Student: The target is an Escherichia protein containing a lysine-specific metallo-endopeptidase domain: MENKISNGKPAPAPATVEICVAKVVITNKFKEMILRAHKAQEKVLEIRERSLEGWDKGGKEKEISEFYKIFGTKGDKLIGDDDETKQTALLIMQDGIKRIKTIHNQMFRYDEDGVFTCYYINNTICGNFTARVNEFIDKDYHIFIAGKFKDKPLCGVDSQVSTLCHEMSHFCKTGAGGIGGGMSTHDMNAQGKPAFMSSDAHLAAAKKMVSQHSQAVFRSAYNVEKYFQIALNEEILIDINKSVEEDMSKDLKIKIDNNPPPPPK

The starting design is an 83-residue minibinder: FDFDFDDFDDDFDEDDFALLSLEELVDILFEIKQKFLETKEFIKNNPEKLTEDLLSYYMLMKKSMPKYQKRVDKKRKEMEEKE

Predicted structure:
Amino acid sequence: MENKISNGKPAPAPATVEICVAKVVITNKFKEMILRAHKAQEKVLEIRERSLEGWDKGGKEKEISEFYKIFGTKGDKLIGDDDETKQTALLIMQDGIKRIKTIHNQMFRYDEDGVFTCYYINNTICGNFTARVNEFIDKDYHIFIAGKFKDKPLCGVDSQVSTLCHEMSHFCKTGAGGIGGGMSTHDMNAQGKPAFMSSDAHLAAAKKMVSQHSQAVFRSAYNVEKYFQIALNEEILIDINKSVEEDMSKDLKIKIDNNPPPPPK
Amino acid sequence: FDFDFDDFDDDFDEDDFALLSLEELVDILFEIKQKFLETKEFIKNNPEKLTEDLLSYYMLMKKSMPKYQKRVDKKRKEMEEKE
């Protein structure tokens, strides 16, 4: 870890929303924050993976009911327009969780130069959003963590964990990289079509699609992330914090993106 | 039915734009610009990998940016007049 990174001093607060041209020093606060979110996400994914198991064996009535409440669609409903590719809602979400777990398990790995590297990119000074990915082209599955991410609760409603699930779900199923891809979700309008809207408008659209029993909920990142908006009990949170403390002493390269996009031509 | 993003460009509600703060408009515009430029560069360097889905999403970004830019410019002018 470079001395500049180990100093951990934050960039000056932006004076305007367009101040994102200056380079900033990475703080240990970013490393600690992202390690905690990553480890909390692991637990949420484990819980939800088990929530979808054994539905044919009884004892899962609460999980089955919750699935319907969240998605507006029963798990045995066939989803899709193509008879050859249709899958049940349950299978879609089981496959989706496996895809998100696979991406999650790759976020800390040795890069091509043999350096142990974090694939959460620190974009906290130059991004006035929560997080983003480049779902069509990014073969390495970088997740850009921007300035609003730190203001979210760790887990639960509209959380850091549910944001990571949201962004990982965007990666294309066929993948640009070698890790099997995500769920090919988009941010949707109420008609189930990709759109660029405020977060509040996307959330309203997601709620409307649930009430309309729209099949598009399974291609909507705002709907998919709702499934991962669960709390963790205090014992799990204590274990996560202990594990983060242990990992803070390890060498870990964290990449920075402080450059704003150039204006369109 | 094939969905064409151009068929849905009239679905943008002018009242929704009026309700957004300057900060919200800039946030949306920044995200669109970021994705647009990365996607534009990818298509330029990898034209053989252009799918219908990627093209449709690229065109959505291309149409959306000037709408949000215009709204940002309008909101900035309004705020300057309020001095």

Where do they meet?

Tutor: On target loops, around Val17 and Glu18, Asn128 to Ile137, and Pro194 to Ser198, mainly through the binder's second and third helices. Every structure and outcome here is computed, and none is measured. Each mutant of the binder is compared with the baseline, the best design so far.

Student: What does Y57E+L60P+M65L do?

Tutor: Computed binding goes down sharply. In the baseline, helix 3 lays Tyr57 against the target's Phe136 and Phe196, and Leu60 against its Pro194 and Phe196, while Met65 has no stable partner. The mutant cannot be placed reliably, so its contacts are unknown. A charge beside aromatic rings and a proline within a helix are both plausible causes.

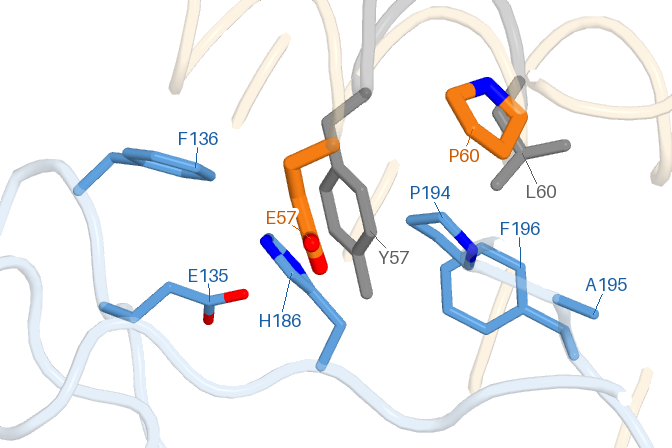
Y57E and L60P near Phe136, Pro194 and Phe196, with old side chains gray, new ones orange and target residues blue. Each close-up shows one of several predicted models, with close polar atoms joined by dashes; some don't hold up in repeat predictions, and the text doesn't count them.

Student: And D27Q+S64N?

Tutor: Predicted binding is reduced. On helix 2, Asp27's salt bridge to the target's Lys148 becomes a hydrogen bond, and Gln27 adds another to the backbone of target Asn128. Asn64 presses on the target's Phe196, which serine only grazed. Losing the charge pair may cost something, but the binder also moves.

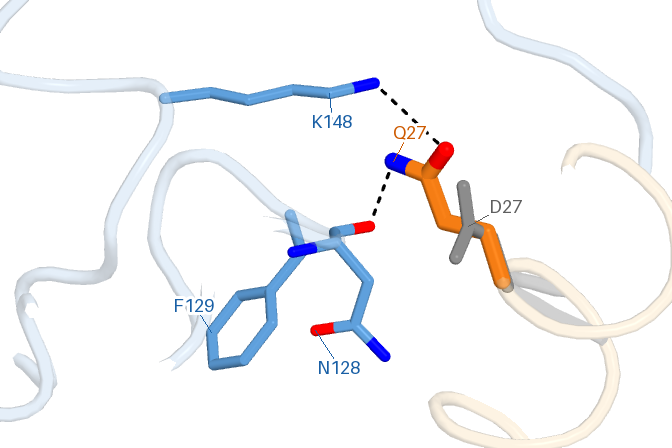
D27Q with the target's Asn128, Phe129 and Lys148.

Student: What about F30I+F42L+R76H?

Tutor: That lowers computed binding. Residue 30 leaves the target's Phe129 for its Val17 and Glu18, and Leu42 touches target Phe136 as well as Ile137. Two salt bridges disappear, from binder Arg76 to Glu18 and binder Glu38 to Arg132, which may outweigh the new packing.

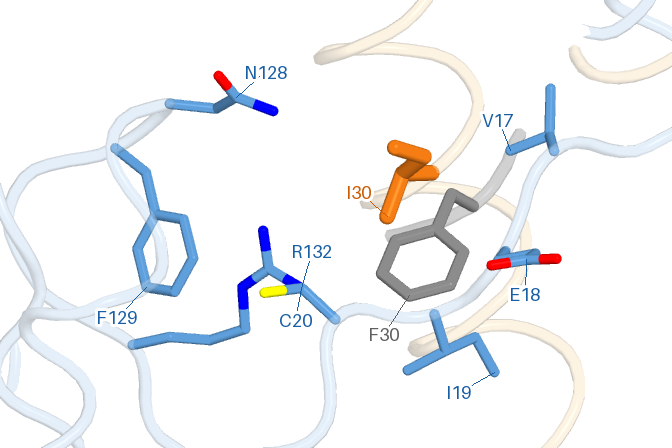
F30I with the target's Val17, Glu18 and Phe129.

Student: How does L20M+F30Q fare?

Tutor: Predicted binding is improved, and this becomes the baseline. Met20, in a binder loop, rests on the target's Ser198, which leucine hardly reached. Gln30 trades packing on target Phe129 for a hydrogen bond to the Glu18 backbone, something a purely hydrophobic side chain cannot offer. Either mutation could be responsible.

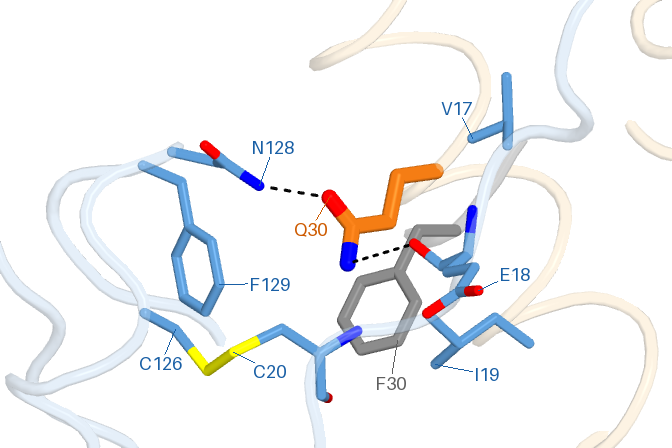
F30Q with the target's Val17, Glu18 and Phe129.

Student: Next, L60F+V72I?

Tutor: Computed binding drops steeply. Phe60 keeps the target's Phe196 but loses Pro194, and Ile72 just brushes target Val17. The binder shifts, separating its Tyr57 from Phe196 and its Asp27 from Lys148. Perhaps the ring is too bulky here.

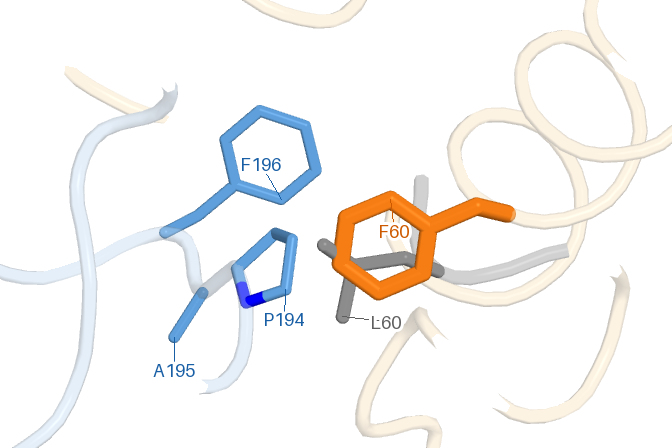
L60F with the target's Pro194, Ala195 and Phe196.

Student: What happens with F8E+D27M+L60A?

Tutor: There is a large fall in predicted binding. Ala60 still touches the target's Pro194 but no longer reaches Phe196. Met27 lies against target Asn128 and Phe129 without a salt bridge, and loop residue 8 has no lasting contact either way. Lost hydrophobic cover and lost charge could both contribute.

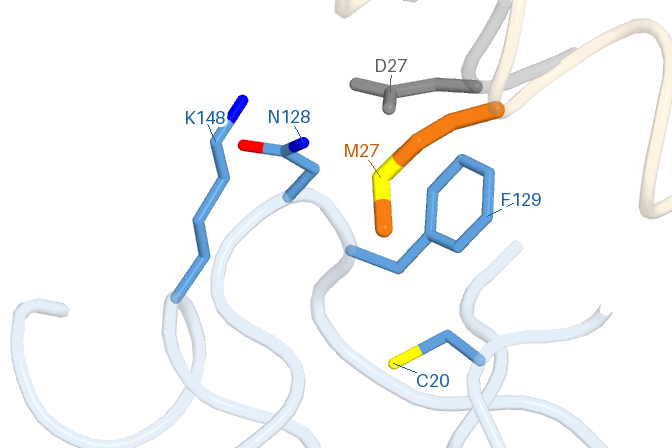
D27M with the target's Asn128, Phe129 and Lys148.

Student: And L29Y+L37Y+V72I?

Tutor: Computed binding goes up, so all three are carried forward. On helix 2, Tyr29 meets the target's Val17 as leucine did. Tyr37 settles on target Pro263, where leucine only skimmed Ile19 and Pro264. Aromatic rings stack well on proline, which may help, though no mutation is isolated. Ile72 barely reaches Val17, and the gain comes despite losing binder Asp27's salt bridge.

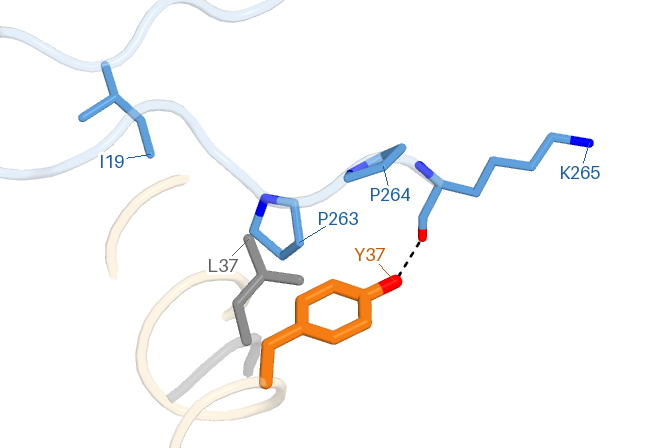
L37Y with the target's Ile19, Pro263 and Pro264.

Student: What does L60F+Q69E give?

Tutor: Predicted binding is greatly reduced. Phe60 now touches the target's Pro194, Ala195 and Phe196, while residue 69 on helix 3 has no regular partner before or after. The binder is displaced, so touching more residues need not mean fitting better.

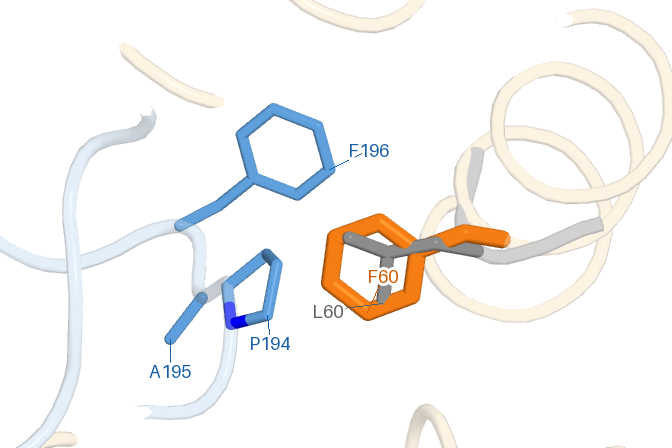
L60F beside the target's Pro194 to Phe196.

Student: How about I32Y+L60S+R76K?

Tutor: Down goes computed binding, by a wide margin. Tyr32 stays on the target's Phe196, and Lys76 loses arginine's faint contacts. Ser60 exchanges leucine's packing for a hydrogen bond to the backbone of target Pro194, probably a poor trade on a hydrophobic patch. The binder's Lys35 and Glu38 also lose hydrogen bonds.

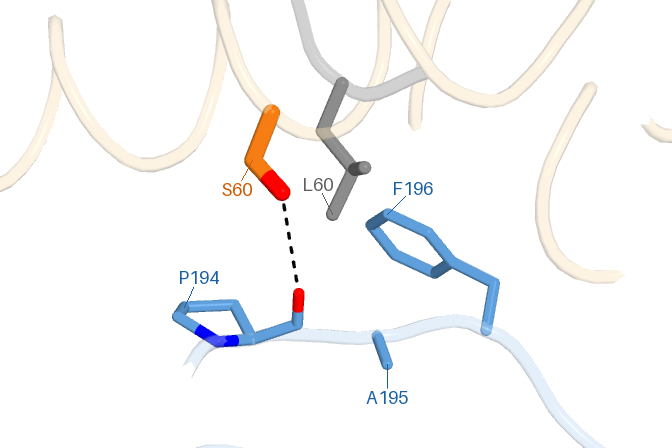
L60S with the target's Pro194, Ala195 and Phe196.

Student: And D9W+Q30N+S64I?

Tutor: This reduces predicted binding. Asn30, one carbon shorter than glutamine, hardly reaches the target's Val17 and Glu18 and loses the backbone hydrogen bond, suggesting that length matters. Ile64 gains packing on target Phe196 while binder Tyr68 loses it. Loop residue 9 finds no partner.

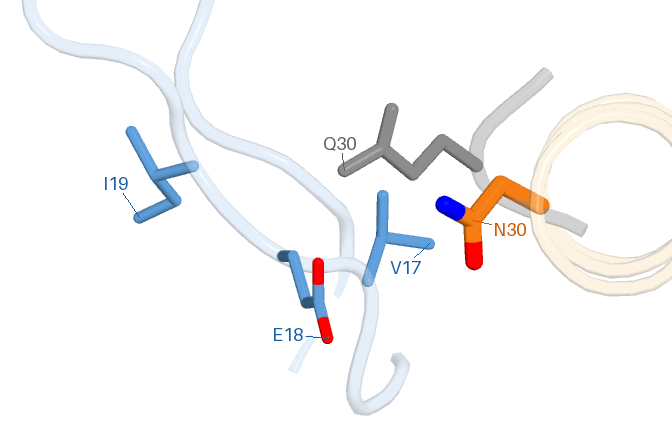
Q30N with the target's Val17, Glu18 and Ile19.

Student: What comes of I43L+Q69E?

Tutor: Predicted binding is essentially unchanged, and the baseline stays. Neither position holds a contact with the target, before or after. Glu69 therefore seems tolerated, which points to Phe60 as the trouble in L60F+Q69E.

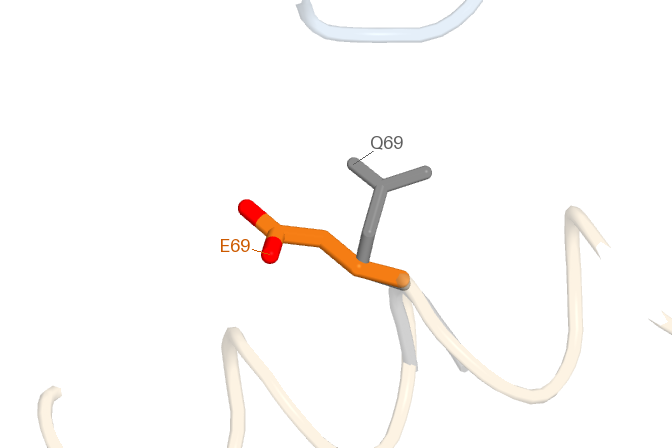
Q69E, with the old binder overlaid on the new pose and no target residue near enough to draw.

Student: What about A18Q+Y57H?

Tutor: Computed binding holds about level, so neither is kept. His57 loses tyrosine's contact with the target's Glu135 but still packs on Phe136 and Phe196, so a smaller ring apparently suffices. Binder Asp53 gains a hydrogen bond to target His186, and residue 18 on helix 1 stays out of contact.

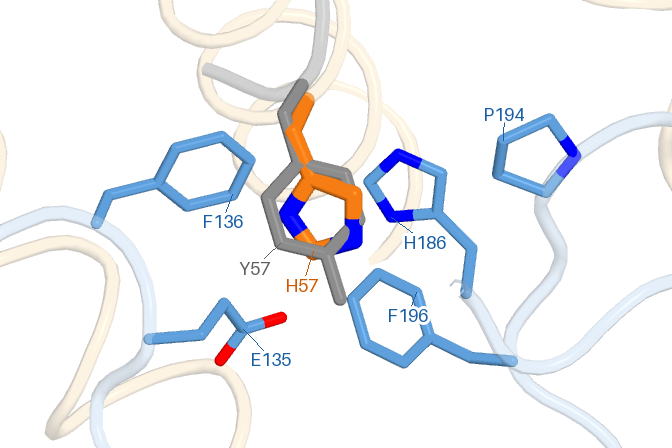
Y57H with the target's Glu135, Phe136 and Phe196.

Student: And Q34Y+L60F+R76Q?

Tutor: The loss in predicted binding is large. Residue 34 goes from grazing the target's Arg132 to packing on its Pro263, and Gln76 has no stable contact. Phe60 spans target Pro194 to Phe196, but binder Tyr57 comes off Phe196, possibly crowded out.

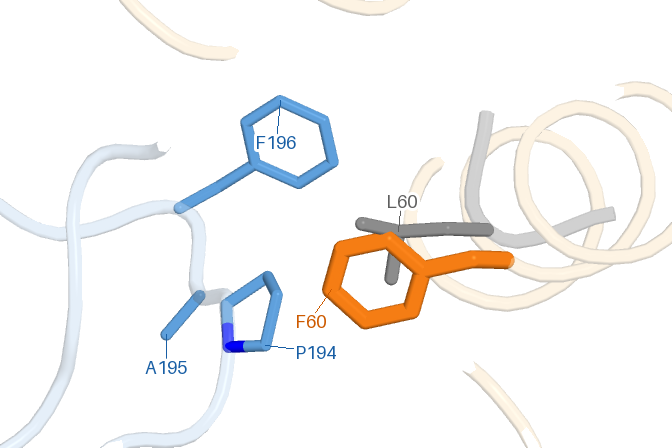
L60F next to the target's Pro194, Ala195 and Phe196.

Student: How does L60F+K63I do?

Tutor: Computed binding falls a long way. Residue 63 engages nothing on the target as lysine or isoleucine. Phe60 touches the same three target residues, and the binder shifts, taking its Asp27 off target Asn128. Phenylalanine is again the likelier cause.

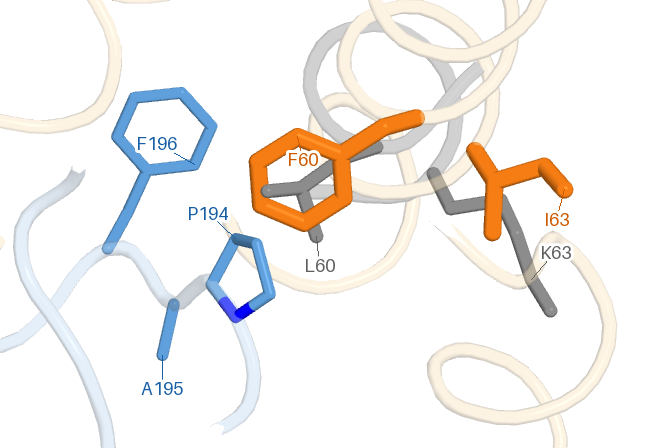
L60F and K63I with the target's Pro194 to Phe196.

Student: What does Y29L+F42L do?

Tutor: Predicted binding is reduced. Restoring Leu29 loses the contact with the target's Val17, while Leu42 still meets target Ile137 as phenylalanine did. Larger rings may fill these spots better, but the two effects cannot be separated.

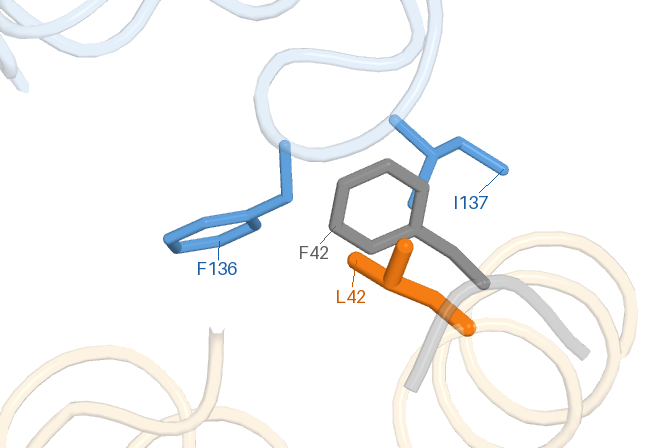
F42L with the target's Phe136 and Ile137.

Student: And D9W+L60M?

Tutor: Computed binding goes down heavily. Met60 touches the target's Pro194 and Phe196 just as leucine does, and Trp9 has no steady partner. The binder moves, but the contacts do not explain the loss.

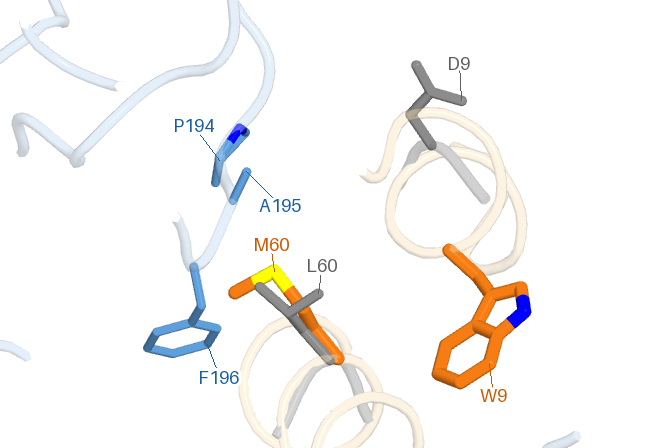
L60M and D9W with the target's Pro194 to Phe196, the old binder overlaid on the new pose.

Student: What about M20V+I28V+Y68L?

Tutor: Predicted binding barely moves, and the baseline stands. Val20 keeps the target's Ser198, and residue 28 remains a light contact. Leu68 loses tyrosine's packing and backbone hydrogen bond with target Phe196. Binder Phe17 newly covers Phe196 to Ser198, which may compensate.

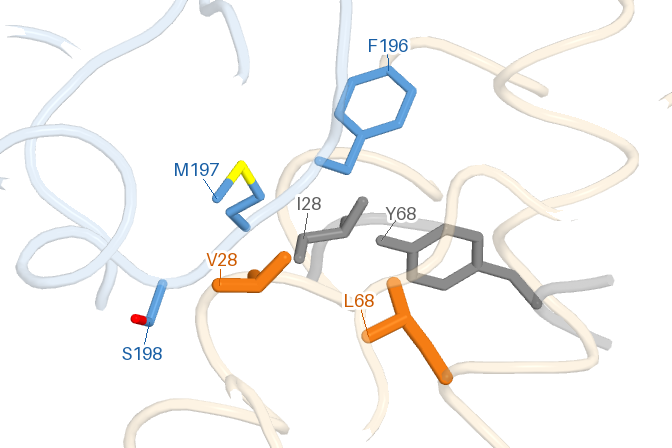
I28V and Y68L with the target's Phe196, Met197 and Ser198.

Student: Which design is best overall?

Tutor: The one carrying L20M+L29Y+F30Q+L37Y+V72I, with a confidently modelled interface and predicted binding far above the start: FDFDFDDFDDDFDEDDFALMSLEELVDIYQEIKQKFYETKEFIKNNPEKLTEDLLSYYMLMKKSMPKYQKRIDKKRKEMEEKE

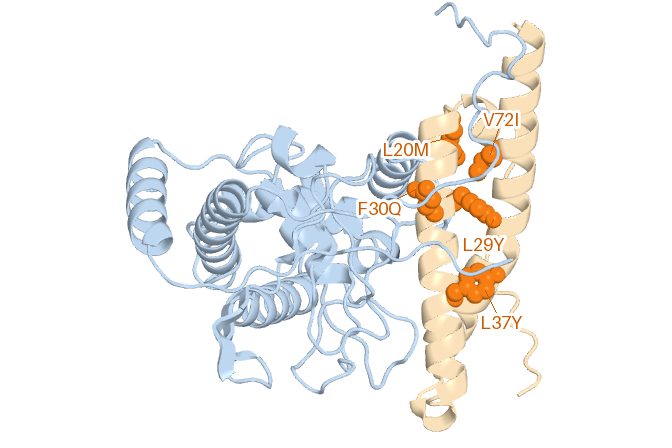
The final complex, target pale blue and binder pale orange, with side chains that differ from the start as orange spheres.

Student: So what does this target want from a binder?

Tutor: The predictions favor hydrophobic cover for its Phe196, supplied by the binder's Ile32, Tyr57, Leu60, Met61 and Tyr68. Position 57 also meets target Phe136 and accepts tyrosine or histidine, while Tyr68 seems replaceable when another ring steps in. Leucine is favored at 60: every mutant replacing it has far lower computed binding, though each carries other mutations too.

Along helix 2, they favor glutamine at 30 to reach the target's Glu18 backbone, and aromatic rings at 29, 37 and 42 for its Val17, Pro263 and Ile137. Binder Asp27, Lys35 and Glu38 supply polar partners for target Asn128, Glu135 and Asn134, respectively. The predictions argue against shortening residue 30, against changing Leu60, whether to something bulkier, smaller, more flexible or polar, and against assuming that extra contacts mean a better fit.